# Antibody replacements against a Cytophagales lysozyme inhibitor domain

The target is a C-type lysozyme inhibitor domain-containing protein from Cytophagales.

Target sequence: MKKLVIAATLCLLVTAAAAQRRKPCDLFGTVYFVKDKLDADFTVYLEETESFADLVVYREDNALYADQRGVWFVTDRLGLAHYRVYVENIKGRADFTIHYTETRSFAGCN

Starting antibody Fv, numbered sequentially along each chain: VH: QVQLQESGAEVMKPGASVKISCKATGYSSTVPQVEWVKQRPGHGLEWIGEIFYNLPLKYYNEKFKGKATFTADTSSNTAYMQLSSLTSEDSAVYYCARWYEDDQYWGQGTTLTVSS VL: DIELTQSPATLSVTPGDSVSLSCRASQSVGDDLHWYQQKSHESPRLLIKYATELASGIPSRFSGSGSGTDFTLSINSVETEDFGMYFCQQDFTEPYTFGGGTKLEIK

The predicted pose of the binder on its target:
């Protein structure tokens, strides 16, 4: 009986650690898109309708201005990235959904 | 109904270039991504790569770098693949495909014949 | 690149038979493996996504199993419309790759 309790406790600790890897709609900064899921910090689906997206993203052209939720600077240099992101083709497999906006003030959580 | 419609069959000479189109119809918004696949008799299916229109992002299978070039026209919901410096090895059926609402949709295929 | 090896290359059966088709990956792809059917002169059609999930509109006689490196497509009671080619494909990492295919043909 005591061995089963210890095993259950270890399982809870493992699941809690895994949950800390998700990055919800607070994300901002420098993003690098990776080709391999194992290299990603999180995965996204490209939501086709802005109102259905978890995060509305405005792409900045200067990394210093990617300084609030939903404002991303996309880099082609892995060493500069705050986050590595994999694009999922199926919505149910992604950690969250994004939609790009051309208007900075629309960026943020829905 | 959701469809991917490819351009018609092509017969080309070695050394030429060809541009294959893939038009998405029946979608409520701009298609964000398209993949390209080559099928030769006896060689099965080969993934050429994919384009994400709005990121933007283009991924090419290393085997097709320098052979294939992806572009897109978001206003017409149309993806393009250009194949350059054609040889007989490029004779194949070329498909475009995409995921949509947990299903995958394929174009009807474009047959390319390169006669030496 | 991840190599997918399908076996058998050809499977000859009578309608009503139950069959299993194998796909083996050269390294783990988790559950990022999909199964397609292709009939003569047609585009591929998705049958099974993510190793085990039946695609929309696909009859329940089709099922998938496996994870990691070893995957199986099963057809319970083959019907005449099931004859054709079957391919597996991984999208775990780029470049995405397909298996060589299994031809299901009438005996």
């Amino acid at each position: 009986m005591k061995k089963l309790v210890i095993a259950a406790t270890l399982c809870l600790l493992v699941t809690a650690a895994a949950a800390q890897r998700r990055k919800p709609c607070d994300l901002f900064g420098t993003v690098y898109f990776v080709k391999d899921k194992l290299d990603a910090d999180f995965t996204v689906y490209l939501e086709e309708t802005e109102s259905f997206a978890d995060l509305v993203v405005y792409r900045e052209d200067n990394a210093l201005y990617a300084d609030q939720r939903g404002v991303w600077f996309v880099t082609d240099r892995l060493g500069l990235a705050h986050y590595r992101v994999y694009v999922e083709n199926i919505k149910g497999r992604a950690d969250f959904t994004i939609h790009y906006t051309e208007t900075r003030s629309f960026a943020g959580c829905n | 109904q959701v469809q991917l419609q490819e351009s018609g069959a092509e017969v080309m000479k070695p050394g030429a270039s060809v541009k294959i189109s893939c038009k998405a119809t029946g979608y409520s918004s701009t298609v964000p991504q398209v993949e390209w696949v080559k099928q030769r008799p006896g060689h099965g299916l080969e993934w050429i790569g994919e384009i994400f229109y709005n990121l933007p992002l283009k991924y090419y299978n290393e085997k097709f770098k320098g052979k294939a070039t992806f572009t897109a026209d978001t206003s017409s919901n149309t993806a393009y693949m250009q194949l350059s410096s054609l040889t007989s090895e490029d004779s194949a059926v070329y498909y475009c495909a995409r995921w949509y609402e947990d299903d995958q949709y394929w174009g009807q295929g474009t047959t390319l014949t390169v006669s030496s | 690149d991840i190599e997918l090896t399908q076996s058998p290359a050809t499977l000859s059966v009578t309608p009503g038979d139950s069959v299993s088709l194998s796909c083996r990956a050269s390294q783990s792809v988790g559950d990022d493996l999909h199964w397609y059917q292709q009939k003569s002169h047609e585009s591929p059609r998705l049958l099974i996504k993510y190793a085990t999930e039946l695609a929309s509109g696909i009859p329940s006689r089709f099922s998938g199993s496996g994870s990691g490196t070893d995957f199986t497509l099963s057809i319970n009671s083959v019907e005449t419309e099931d004859f054709g080619m079957y391919f597996c494909q991984q999208d775990f990492t780029e470049p995405y790759t397909f298996g060589g295919g299994t031809k299901l043909e009438i005996k």

All structures and outcomes here are computed predictions, untested by experiment.

## The Lys37, Leu38 and Phe33 contacts

What if light Asp32, salt-bridged to target Lys37, and light Phe92, resting on target Leu38, both become Ser?

Result: Predicted binding is weaker, and the starting design remains the current lead. No reliable pose emerges. Serine probably supplies neither the charge nor the nonpolar bulk these sites use.

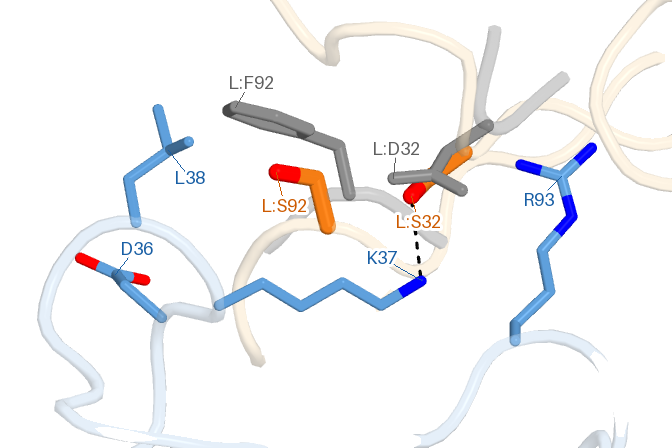
Light Asp32 to Ser and Phe92 to Ser (old side chains gray, new orange) beside target Lys37, Leu38 and Arg93 (blue). These views use one predicted model apiece and draw its polar contacts as dashes; only those that persist from model to model count as bonds in the text.

Heavy Leu57 lies against target Phe33. What does Leu57 to Met do?

Result: It is predicted to be harmful and is dropped. The complex cannot be placed confidently; a longer, flexible chain may fit this spot poorly.

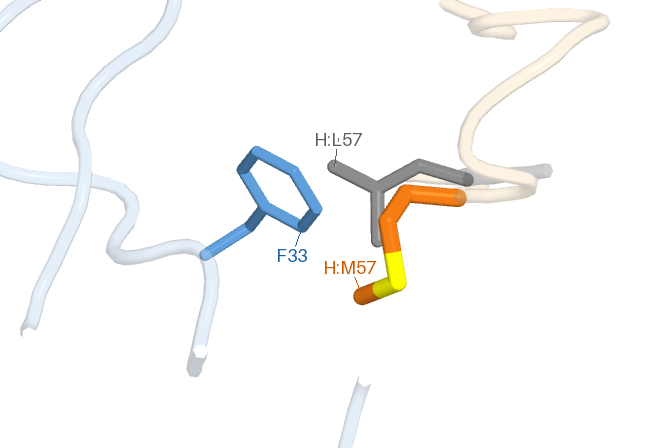
Heavy Leu57 to Met beside target Phe33.

## Around Glu48, Lys35 and Asn89

Heavy Ser29 hydrogen-bonds to target Glu48, and light Glu94 grazes target Lys35. What follows from Ser29 to Thr with Glu94 to Ser?

Result: Predicted binding is much stronger, making this the current lead. Thr29 keeps the bond, and Ser94 packs against Lys35. Light Tyr50 and Asp91 gain hydrogen bonds to target Asn89, and light Asp32 reaches target Arg93. The smaller residue at 94 may let the light chain settle, though neither replacement is isolated.

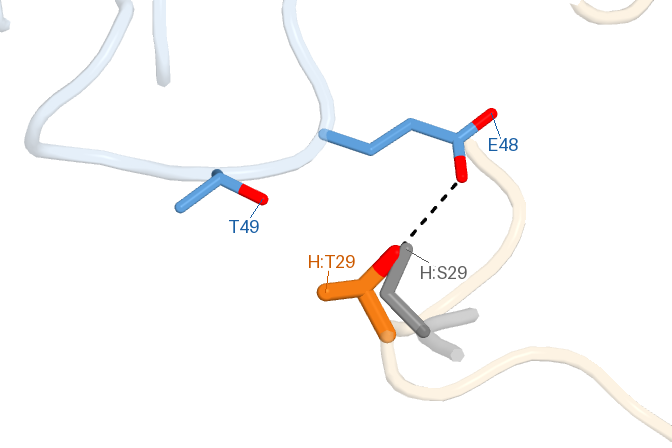
Heavy Ser29 to Thr beside target Glu48 and Thr49.

Heavy Tyr59 bonds to target Phe33's backbone and packs on target Lys35; light Tyr96 brushes target Lys35 and Tyr86. How do Tyr59 to Trp and Tyr96 to Leu fare?

Result: The pair is predicted to be harmless, and the current lead stands. Trp59 covers target Phe33 through Lys35, while Leu96 meets Lys35. Extra packing may offset the lost hydrogen bond.

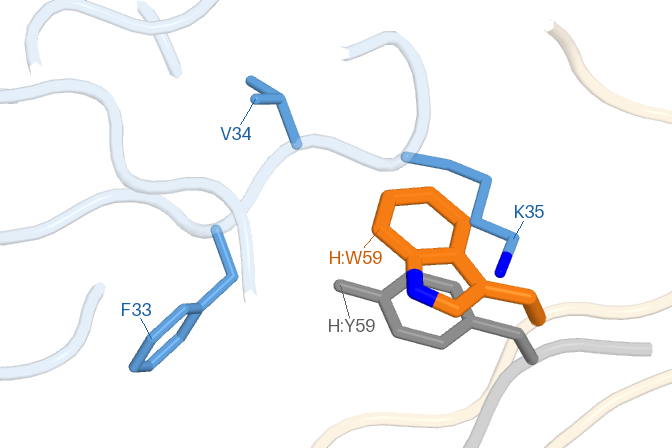
Heavy Tyr59 to Trp beside target Phe33, Val34 and Lys35.

Heavy Arg98 forms a salt bridge with target Glu48, and light Thr93 scarcely reaches target Asp36. What about Arg98 to Glu with Thr93 to Arg?

Result: This is computed to be unfavorable, and both are discarded. Arg93 of the light chain pairs with Asp36, but heavy Glu98 loses contact. An acid near Glu48 may cost more than the new bridge returns.

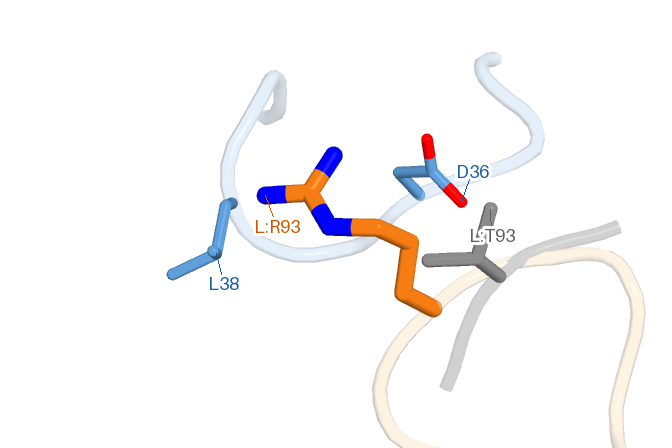
Light Thr93 to Arg beside target Asp36 and Leu38.

Heavy Tyr27 has no steady target contact, while heavy Leu57 touches target Phe33. What happens with Tyr27 to Arg and Leu57 to Thr?

Result: Predicted binding is much weaker, so neither is kept. There is no dependable pose to inspect. A hydroxyl may suit the Phe33 patch poorly, or Arg27 may disturb its own loop.

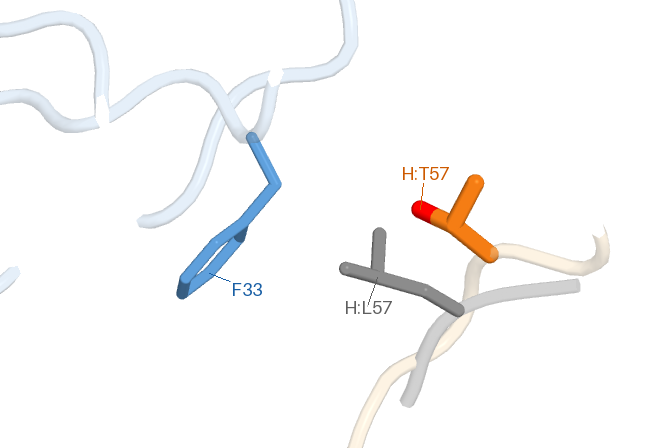
Heavy Leu57 to Thr beside target Phe33.

Heavy Trp99 covers target Asn89 and Ile90, and light Ser94 meets target Lys35. What comes of Trp99 to His with Ser94 to Lys?

Result: The combination is predicted to be very harmful and is dropped. His99 touches the same residues, Lys94 shifts to target Tyr86, and the light chain's bonds to Asn89 vanish. Both the smaller ring and a positive charge near Lys35 are plausible causes.

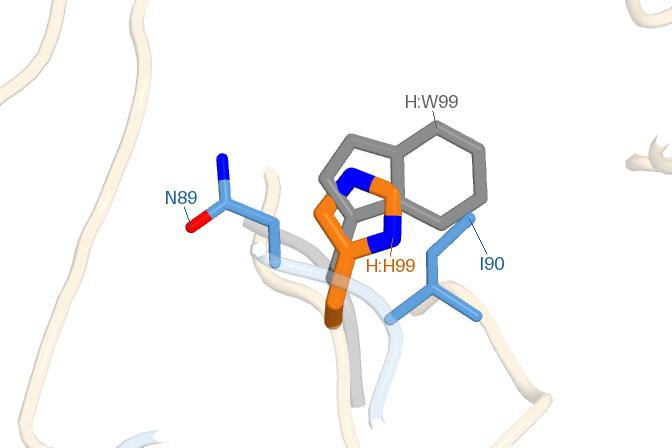
Heavy Trp99 to His beside target Asn89 and Ile90.

Light Leu54 makes no lasting target contact, and light Tyr96 only skims target Lys35 and Tyr86. How do Leu54 to Arg and Tyr96 to Glu compare?

Result: Predicted binding is stronger, and both enter the current lead. Glu96 forms a salt bridge with Lys35, which heavy Trp47 now also touches. Arg54 stays clear of the target, so charge pairing is the likelier explanation, although it is not tested alone.

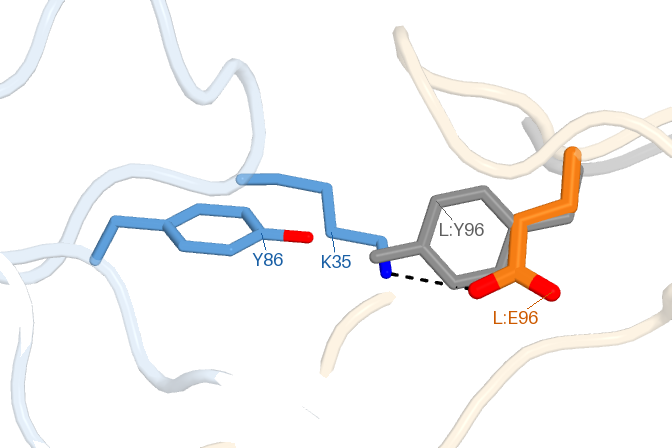
Light Tyr96 to Glu beside target Lys35 and Tyr86.

Heavy Thr29 hydrogen-bonds to target Glu48, as light Thr93 now does to target Asp36. What is the effect of Thr29 to Ser with Thr93 to Val?

Result: Predicted binding is about the same; both threonines stay. Ser29 hardly reaches Glu48, and Val93 simply packs against Asp36. Neither hydrogen bond appears essential.

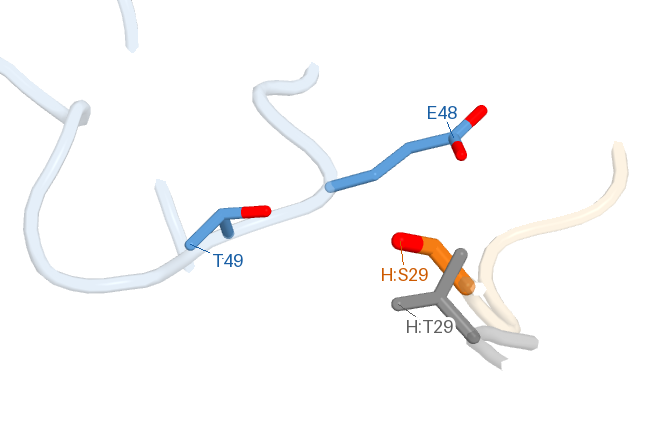
Heavy Thr29 to Ser beside target Glu48 and Thr49.

Heavy Arg98 pairs with target Glu48, and light His34 lightly touches target Asn89. What about Arg98 to Lys with His34 to Phe?

Result: The pair is computed to be unfavorable and is set aside. Neither new residue holds a contact, and light Tyr50 and Asp91 lose their bonds to Asn89. Lysine may lack arginine's reach, or Phe34 may upset this polar cluster.

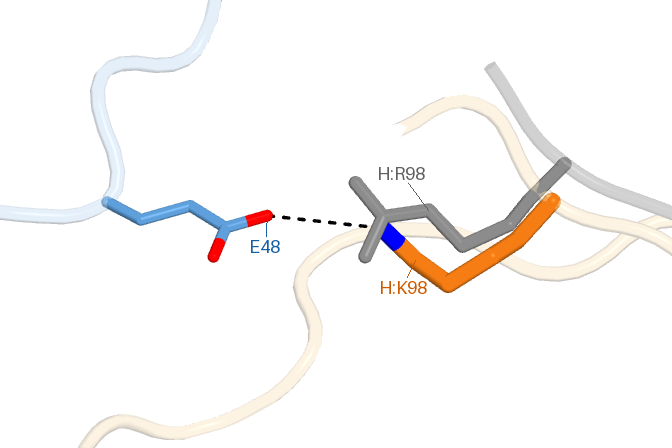
Heavy Arg98 to Lys beside target Glu48.

## The Arg93 region and the heavy-chain loops

Light Asp32 forms salt bridges with target Lys37 and Arg93. What does Asp32 to Tyr do?

Result: It is predicted to be harmless, but Asp32 stays. Tyr32 hydrogen-bonds to target Lys37 and Glu88 and packs against both, along with Tyr86 and Arg93. Broad ring contact apparently substitutes for charge.

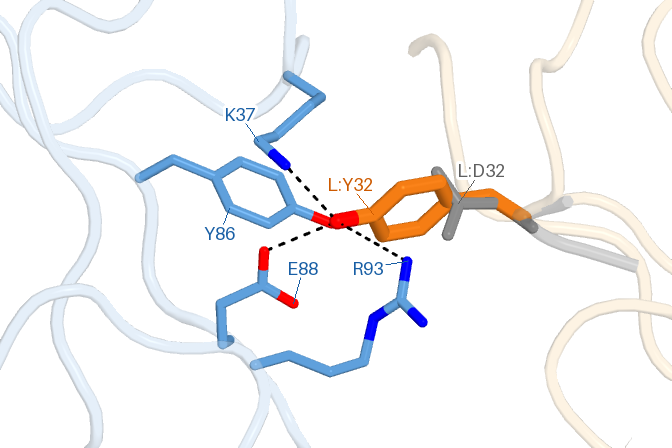
Light Asp32 to Tyr among target Lys37, Tyr86, Glu88 and Arg93.

Heavy Phe52 sits on target Leu46 and Val87, while heavy Asn54 grazes target Tyr100. How do Phe52 to Thr and Asn54 to Arg fare?

Result: Predicted binding is far weaker, leaving the current lead unchanged. Arg54 hydrogen-bonds to target Arg59 and Tyr100, but Thr52 only brushes Leu46, and heavy Tyr59 loses its bonds to the target backbone. The new polar contacts probably cannot make up for uncovering a hydrophobic patch.

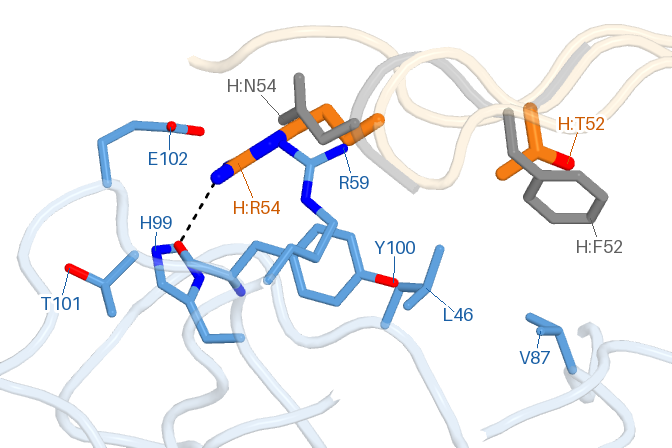
Heavy Phe52 to Thr and Asn54 to Arg near target Leu46, Arg59, Val87 and Tyr100.

Heavy Tyr100 leans on target Glu48, and light Glu53 just reaches target Arg93. What follows from Tyr100 to Ser with Glu53 to Gln?

Result: This is predicted to be harmful and is not adopted. Ser100 bonds to Glu48 while heavy Thr29 lets go, and Gln53 grazes target Ile90. Heavy Glu101 approaches target Glu47, perhaps adding repulsion.

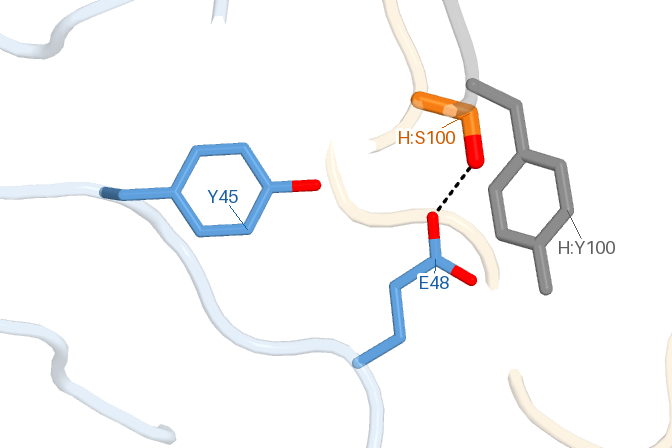
Heavy Tyr100 to Ser beside target Tyr45 and Glu48.

With those same starting contacts, what about heavy Tyr100 to Ile and light Glu53 to Ser?

Result: Predicted binding changes little, so the current lead holds. Neither new residue steadily touches the target. Heavy Arg98 loses its bridge to target Glu48, while heavy Tyr27 gains a hydrogen bond there. Glu48 seems able to change partners.

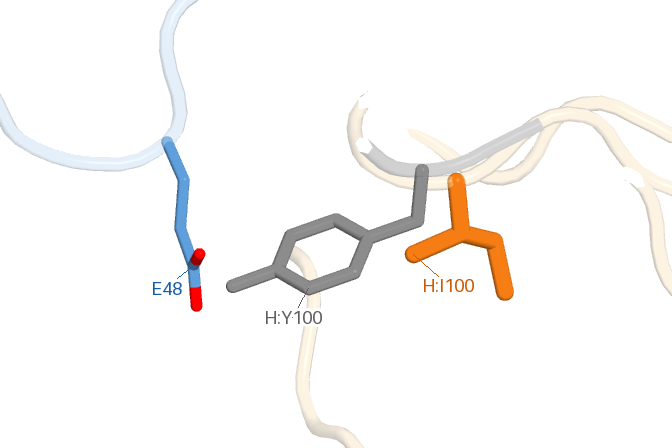
Heavy Tyr100 to Ile beside target Glu48.

Heavy Phe52 covers target Leu46 and Val87, and light Asp31 pairs with target Arg93. What if both become Leu?

Result: The design is computed to be strongly unfavorable and is discarded. Leu52 reaches only Val87, and Leu31 loses contact. Reduced hydrophobic cover and the missing salt bridge could each contribute.

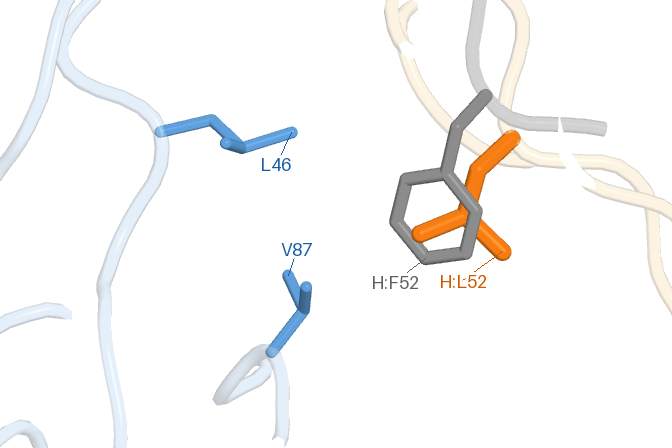
Heavy Phe52 to Leu beside target Leu46 and Val87.

## Around Leu38, Glu48 and Phe33

Heavy Val31 has no stable target contact, and light Phe92 rests on target Leu38. What comes of Val31 to Leu with Phe92 to Ile?

Result: The pair is predicted to be helpful and becomes the current lead. Ile92 keeps the Leu38 contact and adds a backbone-to-backbone hydrogen bond with target Lys37, perhaps because a smaller side chain allows a closer approach. Leu31 makes no steady contact but could act indirectly; heavy Pro32 and Tyr100 lose their packing on the target.

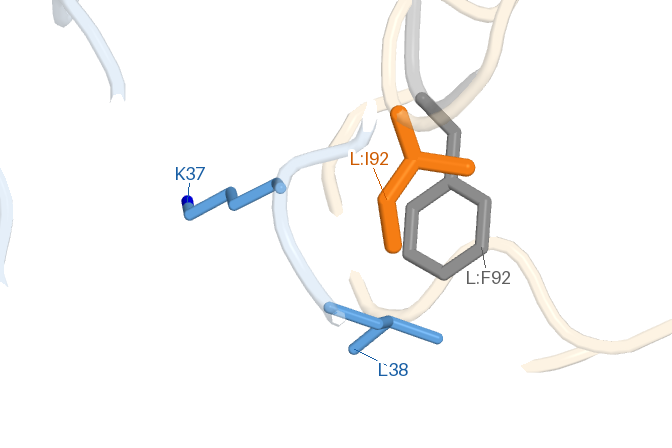
Light Phe92 to Ile beside target Lys37 and Leu38.

Heavy Pro32 now lacks steady contact, and heavy Asn54 skims target Arg59 and Tyr100. How do Pro32 to His and Asn54 to Leu compare?

Result: The computed effect is neutral, and neither is carried forward. His32 packs on target Glu48, Leu54 remains peripheral, and light Thr93 loses its bond to target Asp36. These small shifts may cancel.

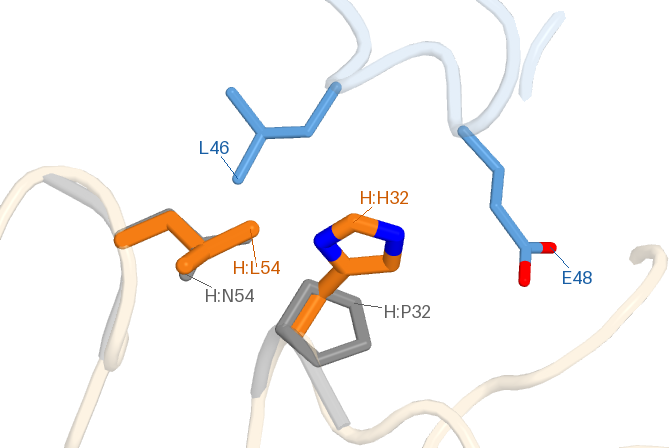
Heavy Pro32 to His and Asn54 to Leu, with target Leu46 and Glu48.

Heavy Leu57 still lies against target Phe33. What does Leu57 to Val do?

Result: Predicted binding is stronger, and Val57 joins the current lead. It keeps the Phe33 contact. Heavy Thr30 gains a bond to target Glu48, and heavy Asn54 takes over from Leu55 in bonding to target Arg59. Given the Met and Thr designs, the site appears to prefer a compact, nonpolar side chain.

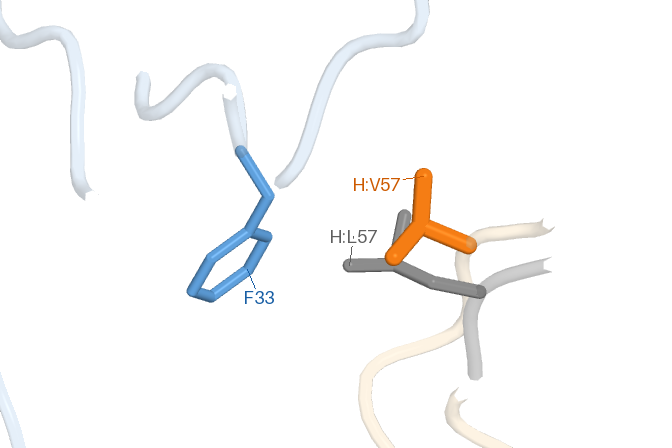
Heavy Leu57 to Val beside target Phe33.

## What this target wants

The best design overall carries heavy Thr29, Leu31 and Val57 with light Arg54, Ile92, Ser94 and Glu96. Its interface is confidently modelled, and its predicted binding is much stronger than at the start.

Final sequence: VH: QVQLQESGAEVMKPGASVKISCKATGYSTTLPQVEWVKQRPGHGLEWIGEIFYNLPVKYYNEKFKGKATFTADTSSNTAYMQLSSLTSEDSAVYYCARWYEDDQYWGQGTTLTVSS VL: DIELTQSPATLSVTPGDSVSLSCRASQSVGDDLHWYQQKSHESPRLLIKYATERASGIPSRFSGSGSGTDFTLSINSVETEDFGMYFCQQDITSPETFGGGTKLEIK

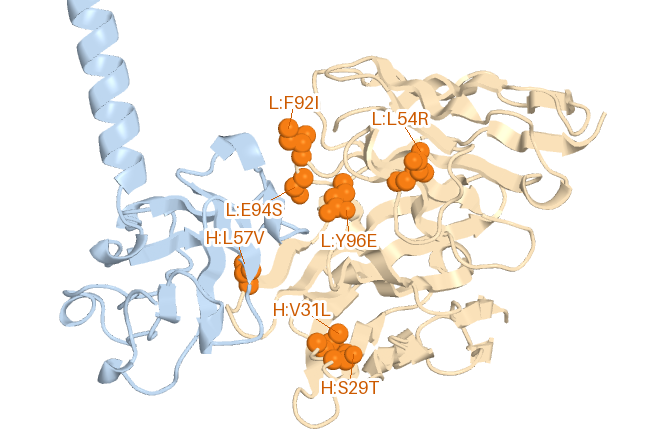
The final complex, with the target pale blue, the binder pale orange and side chains differing from the start as orange spheres.

The predictions favor nonpolar cover sized to each patch: heavy Phe52 on target Leu46 and Val87, heavy Val57 on target Phe33, and light Ile92 on target Leu38. Heavy Trp99 covers target Asn89 and Ile90, while light Tyr50 and Asp91 hydrogen-bond to Asn89.

They also favor acids facing the target's basic residues: light Glu96 at Lys35, with small Ser94 alongside, and light Asp31 and Asp32 toward Arg93 and Lys37. Tyrosine is tolerated at light 32, and target Glu48 accepts varied partners.

The models argue against Met at heavy 57. With less certainty, since these replacements came in pairs, they disfavor shrinking heavy Phe52 or Trp99, replacing heavy Arg98, placing lysine near target Lys35, and putting small polar residues on the hydrophobic patches.